Student: The target is a GOLD domain-containing protein from Araneoidea: MKKSERKLYLSPGVKRLSVTRFAKAELTFDVKIPNSYLEWEFETKSKDIGFGVYFKAHSVNKPKAIEIVPKQRIDTCFEPEAGVYRCEKPGTYILLFDNSYSWFYPKEIFYKTKINLPGEDGSEAIEPLA

The starting binder is an antibody Fv: VH: QVQLLESGGGLVQPGGSLRLSCAASGFTIGTKIMSWVRQAPGKGLEWVSGINQYNNQKYYADSVKGRFTISRDNSKNTLYLQMNSLRAEDTAVYYCARLKLGLGLGPGLAYWGQGTLVTVSS VL: QSVLTQPPSASGTPGQRVTISCSGSSSIIEKRFISWYQQLPGTAPKLLIYKNNKRPSGVPDRFSGSKSGTSASLAISGLQSEDEADYYCSAFGLSSFSSVFGGGTKLTVL

Folding the sequences together gives this model.
């Protein structure tokens, strides 16, 4: 698939995030209704980015992050990365963009996110908390 | 170049088991939403199973729930379908497919393998 | 029975416009994105239309999709002999995390 298939940055409502070299950035979502669906789509302007999804339960004092989508370096040279996760438990869900391995290159991320209520298809995107 | 290659089909007796494999190249399977879709001879397409980017979110059609198990091995970049307690009505070509899901692009099974034939017969 | 209903066959001659319908309940057709697949004889299905009316790269613009009410349609203009294939509509349900397919339409080019 050629780079001409990468069109996320042209989509209405797309957001932009810069992750400097040696750094990480997080998008956080407060999910209150069990079995909501967290959707994401992103592409890097160039090169790759580490990506994972983490969860912290609301009901635990000083909750530890649980890895729910294993962190992997993702190359979006040919297409955006998109996914969905069923949020079975209420809590804080975190999309992690990890550039800590990069010695020379900051990364620019174009993204869209959405939380759908159970049984809902095609609702408005929900802004991340931070 | 994205490619999906199914293998492991064959002739099996009712009640038997088979494991189908789908080797992926040109992308990392562990970060993608994958599906199995089958097509009985002369019939239409039937979704069978799906797996999200994370192995604890697996989904099955009612017709196969409890008998089939979807899984993947990220170190081998391979998707699996373990089929147990096979029945004659499970006879079909089984396709491995990748779902493209995007808020801007919408859902669609964008990449398909060429399929592997499973025949369940005495 | 499929939850998405398609005519079992359709036909046309080269150069004509042909439409293939896909109907179902409002909970599916009105609320979900519809995709269409082309399956040439002896081959795997190919994604033809997604998000009701969008074409992937490489799909000719003579293929178009639309949705109105409880019905979706695939239109093929400028029909060619190589368009002879089976066509399936499909919807993805996020809550069930599953695809449903119509029963398929065999298109014959006369």
């Amino acid at each position: 698939m050629k780079k001409s298939e990468r069109k996320l940055y042209l989509s209405p409502g797309v957001k932009r995030l810069s992750v400097t070299r040696f750094a990480k950035a997080e998008l956080t979502f407060d999910v209150k209704i069990p079995n909501s669906y967290l959707e994401w789509e992103f592409e890097t302007k160039s090169k790759d980015i580490g990506f994972g999804v983490y969860f912290k339960a609301h009901s635990v004092n000083k909750p530890k992050a649980i890895e729910i989508v294993p962190k992997q370096r993702i190359d979006t040279c040919f297409e955006p990365e998109a996914g969905v996760y069923r949020c079975e438990k209420p809590g804080t869900y975190i999309l992690l963009f990890d550039n800590s391995y990069s010695w020379f290159y900051p990364k620019e991320i174009f993204y869209k996110t959405k939380i759908n209520l159970p049984g809902e298809d095609g609702s408005e995107a929900i802004e991340p908390l931070a | 170049q994205v490619q999906l290659l199914e293998s492991g089909g064959g002739l099996v007796q009712p009640g038997g088991s088979l494991r189908l494999s789908c080797a992926a190249s040109g992308f990392t399977i562990g970060t993608k939403i994958m599906s199995w879709v089958r097509q009985a001879p002369g019939k239409g397409l039937e979704w069978v199973s799906g797996i999200n980017q994370y192995n604890n979110q697996k989904y099955y059609a009612d017709s196969v729930k409890g008998r089939f198990t979807i899984s993947r091995d990220n170190s081998k970049n391979t998707l699996y379908l373990q089929m147990n307690s096979l029945r004659a009505e499970d006879t079909a070509v089984y396709y491995c497919a990748r779902l493209k899901l995007g808020l801007g692009l919408g859902p669609g099974l964008a990449y398909w393998g060429q399929g592997t034939l499973v025949t369940v017969s005495s | 029975q499929s939850v998405l209903t398609q005519p079992p066959s359709a036909s046309g001659t080269p150069g004509q416009r042909v439409t293939i319908s896909c109907s179902g309940s409002s909970s599916i057709i009105e609320k979900r994105f519809i995709s269409w697949y082309q399956q040439l004889p002896g081959t795997a299905p190919k994604l033809l239309i997604y998000k009701n009316n969008k074409r992937p790269s490489g799909v000719p613009d003579r293929f178009s999709g639309s949705k109105s009410g409880t019905s979706a349609s695939l239109a093929i203009s400028g029909l060619q002999s190589e368009d002879e294939a089976d066509y399936y509509c499909s919807a993805f349900g996020l809550s069930s995390f599953s695809s449903v397919f119509g029963g398929g339409t065999k298109l014959t080019v006369l």

Tutor: Every structure and binding outcome here is predicted by computation rather than measured.

Student: Numbering each chain sequentially, with H: for heavy, L: for light and no prefix for the target, does H:Y54I improve complementarity at the interface?

Tutor: No, predicted binding is essentially unchanged. H:Tyr54 in CDR-H2 rests against Ile68, Val69 and Tyr85, and isoleucine covers the same hydrophobic patch, although H:Gln53 loses contact with Gly83. The aromatic ring seems dispensable. The starting design remains the incumbent, the best so far, on which each variant is built.

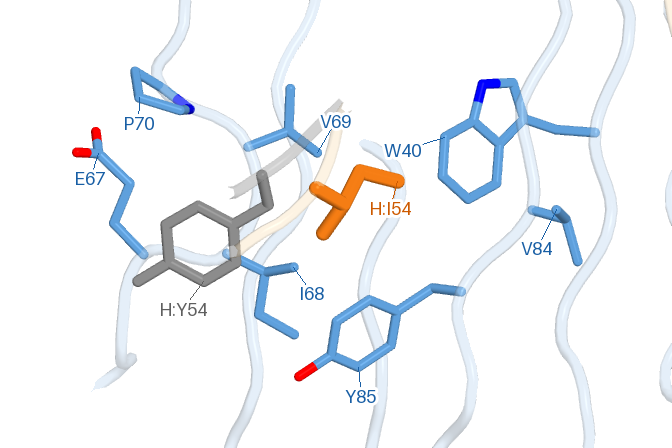
H:Y54I beside Ile68, Val69 and Tyr85, with the old side chain gray, the new one orange and target residues blue. Throughout, dashed lines are the polar contacts of just the one model drawn; the description keeps to bonds found in a majority of the models.

Student: Is the H:T31N variant predicted to strengthen or weaken binding?

Tutor: Neither; predicted binding stays about the same. H:Thr31 in CDR-H1 leans on Ile74, whereas asparagine only grazes Gln72 and Glu81. H:Lys32 loses its salt bridge to Glu81, and H:Leu103 trades Thr113 and Lys114 for Leu8, Ser11 and Glu41. These changes may offset one another. Threonine stays.

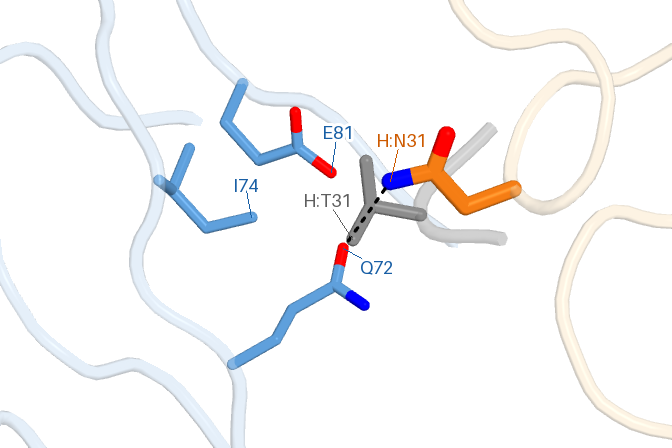
H:T31N with target residues Gln72, Ile74 and Glu81.

Student: Tell me whether H:N52H affects how the binder binds the target.

Tutor: It seems to: predicted binding improves. H:Asn52 in CDR-H2 is only just in reach of Val84 and Tyr85, while histidine forms a hydrogen bond to the Val84 backbone. Its slightly longer side chain probably brings a polar nitrogen close enough to this target strand. This variant becomes the incumbent.

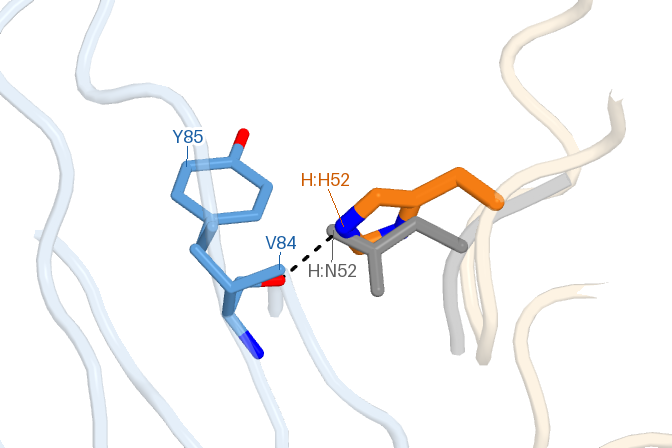
H:N52H with target residues Val84 and Tyr85.

Student: Would you expect H:T31I to help this binder engage the target?

Tutor: No, modelled engagement seems unaffected. In the incumbent, H:Thr31 merely brushes Gln72, Ile74 and Glu81, and isoleucine does likewise, so extra hydrophobicity buys no closer fit. Elsewhere, L:Phe33 picks up contact with Ser123 and Glu124, without evident benefit. The mutation is not kept.

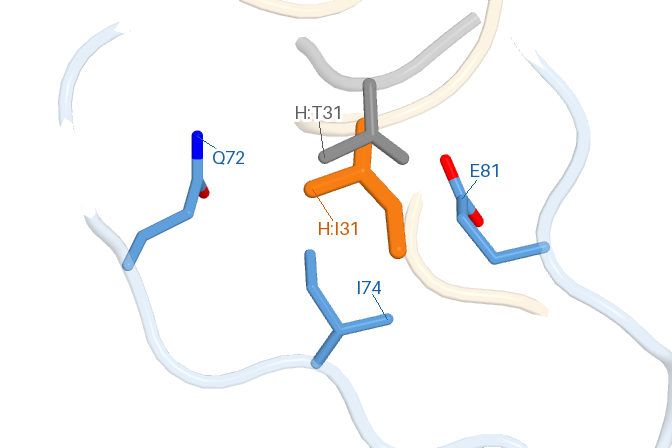
H:T31I with target residues Gln72, Ile74 and Glu81.

Student: Does H:N55I improve the fit at the interface?

Tutor: No, computed binding is much as before. H:Asn55 in CDR-H2 lies at the fringe of Ile68 and Tyr85, and isoleucine skims only Ile68. The binder shifts and L:Phe33 meets Ser123, but H:55 itself looks peripheral with either side chain. The incumbent stands.

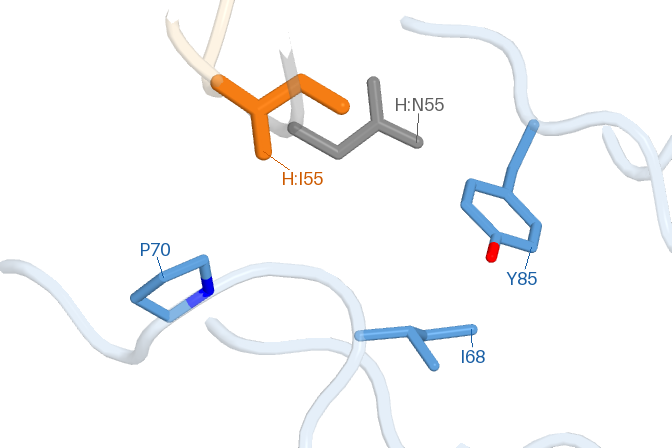
H:N55I with target residues Ile68, Pro70 and Tyr85.

Student: Is H:G104Q predicted to strengthen or weaken binding?

Tutor: Neither; the prediction is about level with the incumbent, which stays. H:Gly104 in CDR-H3 has marginal contact with Glu41 and Lys112, and glutamine finds no lasting partner. The backbone of L:Ser95 gains a hydrogen bond to Asp121, but the added side chain appears to contribute little.

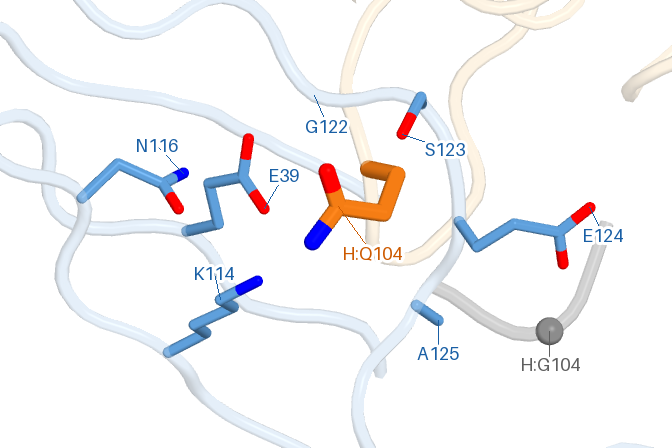
H:G104Q, with the old binder overlaid on the new pose and target residues including Glu39, Lys114 and Asn116.

Student: Tell me whether H:I33V affects binding.

Tutor: It doesn't appear to in the prediction. H:Ile33 in CDR-H1 makes glancing contact with Val84. Valine, a carbon shorter, has no consistent target contact, and the binder repositions. There was probably little to lose, and the incumbent keeps isoleucine.

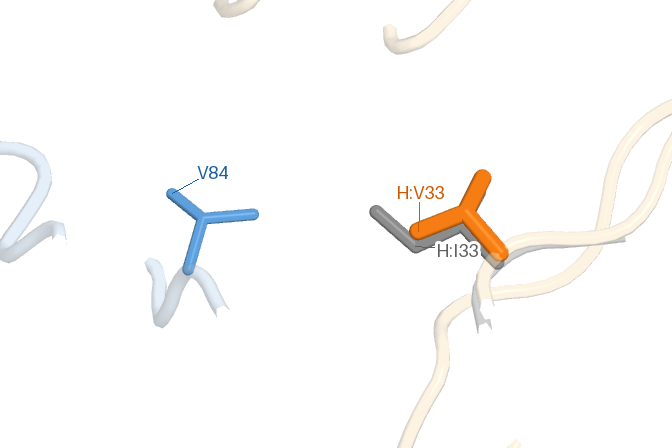
H:I33V with target residue Val84.

Student: Would you expect H:G104E to help the binder engage?

Tutor: No, predicted engagement is about the same. Where H:Gly104 hardly reaches Glu41 and Lys112, glutamate forms a salt bridge with Lys112, lies against Leu8 and Ser11, and hydrogen-bonds to Glu41 through its backbone. The richer contacts don't explain the flat outcome. Perhaps the cost of stripping water from a charge near Glu41 cancels the gain. Glycine stays.

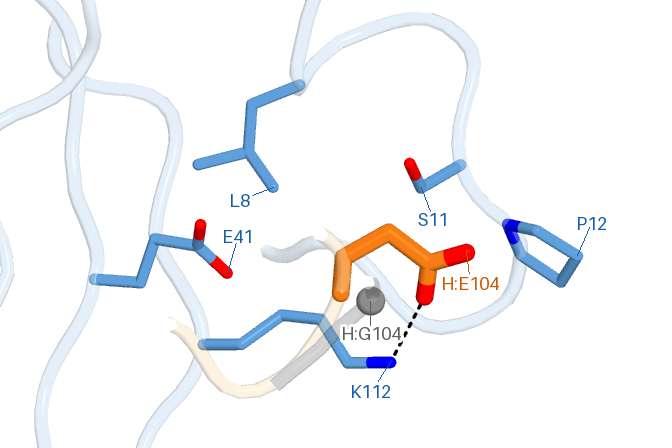
H:G104E with target residues Leu8, Ser11, Glu41 and Lys112.

Student: Does H:L101R improve complementarity with the target?

Tutor: No, predicted binding worsens. H:Leu101 in CDR-H3 sits against Gly83 and Val84. Arginine gives that up for a salt bridge with Glu39, which suggests that a charge pair cannot replace leucine's nonpolar fit against this strand, even on a surface with many acidic residues. The incumbent keeps leucine.

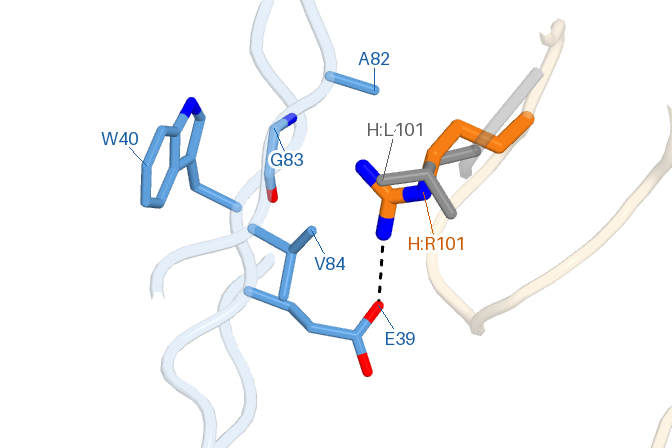
H:L101R with target residues Glu39, Gly83 and Val84.

Student: Is the H:L103I variant predicted to strengthen or weaken binding?

Tutor: It is predicted to strengthen it. H:Leu103 in CDR-H3 lies across Glu39, Lys112, Thr113 and Lys114, with its backbone hydrogen-bonded to Glu41. Isoleucine keeps that bond and most of the packing, exchanging Lys114 for Trp40. Glutamate and lysine have nonpolar stems that can cradle an aliphatic group, and branching nearer the backbone may suit these strands better. The mutation joins H:N52H in the incumbent.

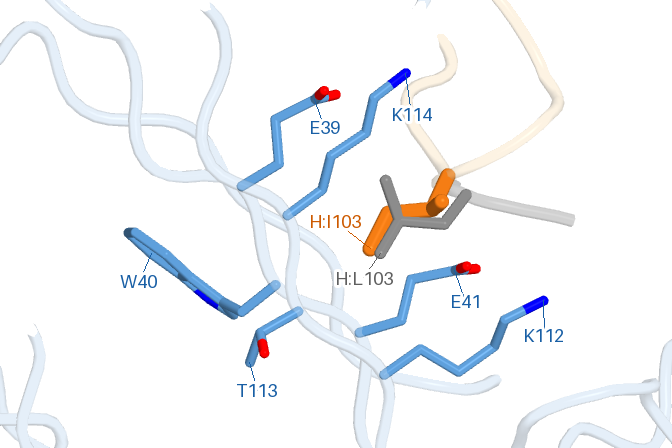
H:L103I with target residues Glu39 to Glu41 and Lys112 to Lys114.

Student: Tell me whether H:T31R affects how the binder binds.

Tutor: It seems to: computed binding improves. H:Thr31 only skirts Gln72, Ile74 and Glu81. Arginine lies along Glu81, forms a salt bridge with it and hydrogen-bonds to the Asp75 backbone. The binder shifts, and H:Lys32 gives up its own bridge to Glu81. Length combined with positive charge plausibly supplies what asparagine and isoleucine could not. This is the new incumbent.

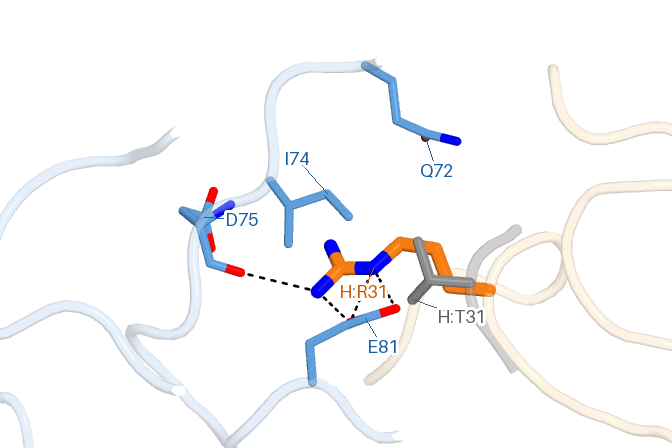
H:T31R with target residues Gln72, Ile74, Asp75 and Glu81.

Student: Would you expect H:R31M to help this binder engage the target?

Tutor: No, it is expected to hinder engagement severely. Methionine settles on Gln72 and Ile74, losing arginine's links to Asp75 and Glu81. As the binder moves, H:Lys32 pairs with Glu81, H:Lys100 pairs with Glu79 and H:Tyr54 reaches Trp40, yet these do not compensate. Methionine is also long and flexible, so arginine's charged tip is probably what matters. Arginine stays.

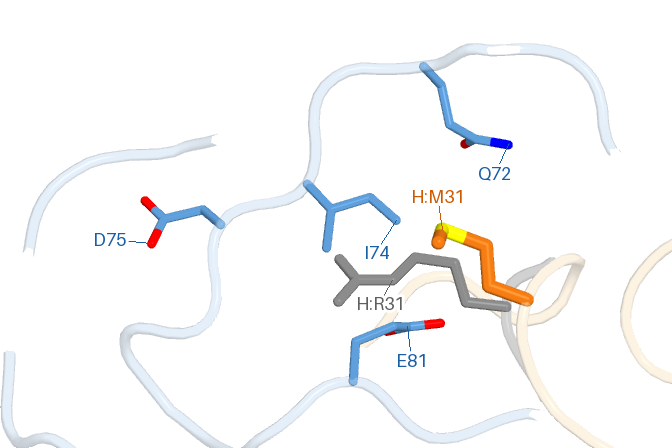
H:R31M with target residues Gln72, Ile74, Asp75 and Glu81.

Student: Does L:L94K improve complementarity at the interface?

Tutor: Yes, predicted binding improves. L:Leu94 in CDR-L3 rests on Tyr37. With the pose adjusted, lysine keeps that contact, also lies against Glu120, and hydrogen-bonds to both through its backbone. Its side chain bonds to the backbones of Leu117 and Gly119 and forms a salt bridge with Asp121. Its hydrocarbon stem seems to stand in for leucine while its amine suits this acidic loop. The mutation is carried forward.

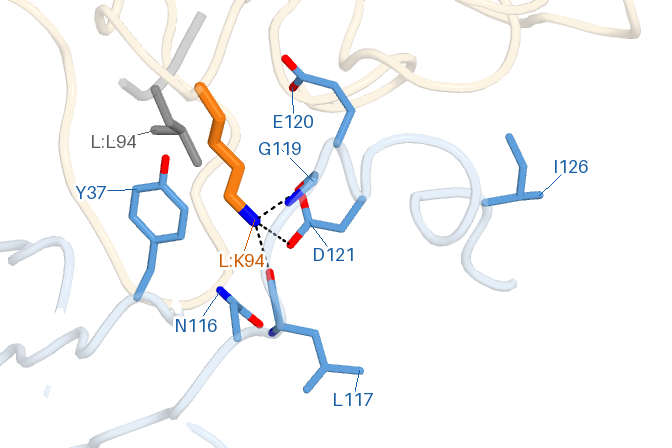
L:L94K with target residues Tyr37, Leu117, Gly119, Glu120 and Asp121.

Student: Is H:R31T predicted to strengthen or weaken binding?

Tutor: It is predicted to weaken it greatly. In this incumbent, H:Arg31 lies against Ile74 and Glu81 and forms a salt bridge with the latter. Restoring threonine leaves only faint contact with those residues and Gln72. The binder shifts and H:Lys32 regains its bridge to Glu81, but this neighbour again seems a poor substitute. The incumbent keeps arginine.

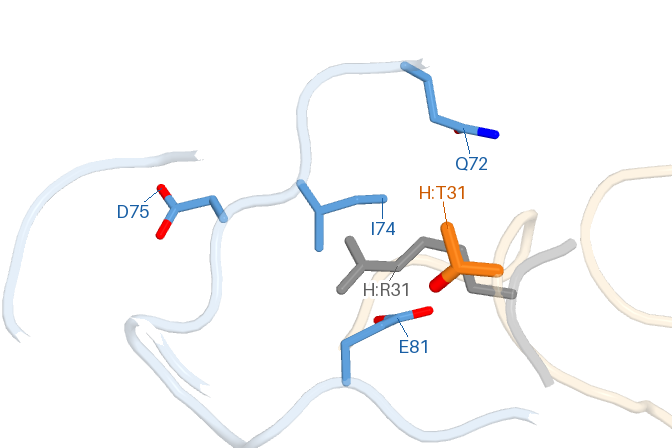
H:R31T with target residues Gln72, Ile74, Asp75 and Glu81.

Student: Tell me whether H:L101I affects binding.

Tutor: It seems to: modelled binding weakens. H:Leu101 now rests on Ala82, while isoleucine touches Ala82, Gly83 and Val84. That wider contact doesn't account for the loss. Since arginine also fares worse, leucine's particular shape may matter, perhaps for the conformation of CDR-H3. Leucine is retained.

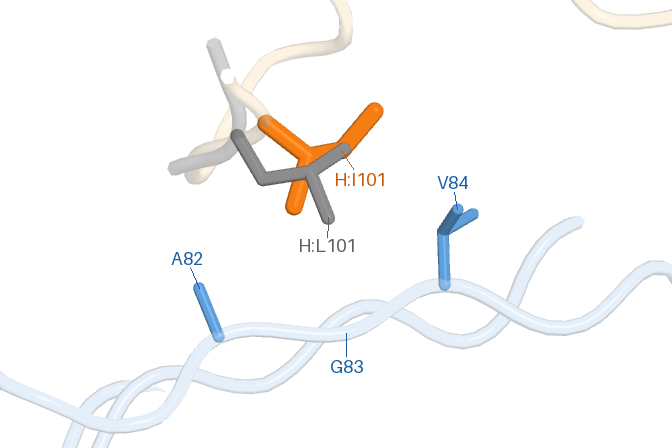
H:L101I with target residues Ala82, Gly83 and Val84.

Student: Would you expect H:I103G to help engagement?

Tutor: No, it is predicted to hinder it. H:Ile103 spans Glu39 to Glu41 and Lys112 to Lys114, whereas glycine offers just a backbone hydrogen bond to Glu41. H:Tyr54 gains contact with Trp40, but H:Gly104 loses its hydrogen bond to Glu39, and L:Lys94 loses those to Tyr37 and Leu117. The side chain probably both covers these strands and steadies other contacts. Isoleucine stays.

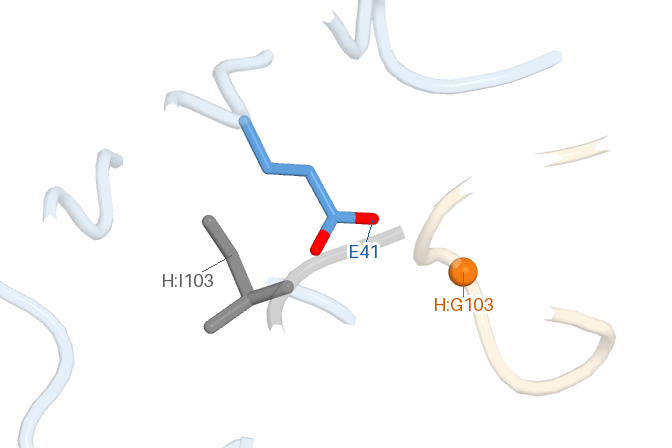
H:I103G with target residue Glu41, the old binder overlaid on the new pose.

Student: Which design is best overall?

Tutor: The one carrying H:T31R/H:N52H/H:L103I/L:L94K. It is predicted to bind far better than the start, and its interface is modelled with confidence. Its sequence is: VH: QVQLLESGGGLVQPGGSLRLSCAASGFTIGRKIMSWVRQAPGKGLEWVSGIHQYNNQKYYADSVKGRFTISRDNSKNTLYLQMNSLRAEDTAVYYCARLKLGIGLGPGLAYWGQGTLVTVSS VL: QSVLTQPPSASGTPGQRVTISCSGSSSIIEKRFISWYQQLPGTAPKLLIYKNNKRPSGVPDRFSGSKSGTSASLAISGLQSEDEADYYCSAFGKSSFSSVFGGGTKLTVL

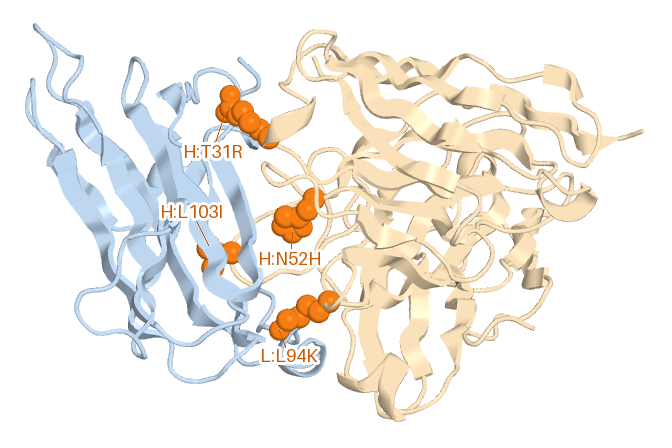
The whole final complex, with the target pale blue, the binder pale orange and the side chains that differ from the start as orange spheres.

Student: What does this target want from a binder?

Tutor: The predictions favor long, positively charged side chains at particular acidic sites: arginine at H:31 for Glu81, where replacement causes the largest losses, and lysine at L:94 for Asp121 and the nearby loop backbone. On the strands, they favor histidine at H:52 for the Val84 backbone, isoleucine at H:103 across Glu39 to Glu41 and Lys112 to Lys114, and leucine at H:101 beside Ala82.

The final model also pairs H:Lys32 and H:Arg98 with Glu79, and L:Arg32 with Glu120, while H:Leu105 and L:Phe97 cover Val84, though no variant tests these positions. The mutations tried at H:33, H:54, H:55 and H:104 make little predicted difference.

The predictions argue against uncharged replacements for H:Arg31, removing the side chain at H:103, and putting arginine or isoleucine at H:101. They favor charge and shape matched to each site: a new salt bridge is not always a gain, and the same leucine-to-isoleucine change helps at H:103 but hurts at H:101.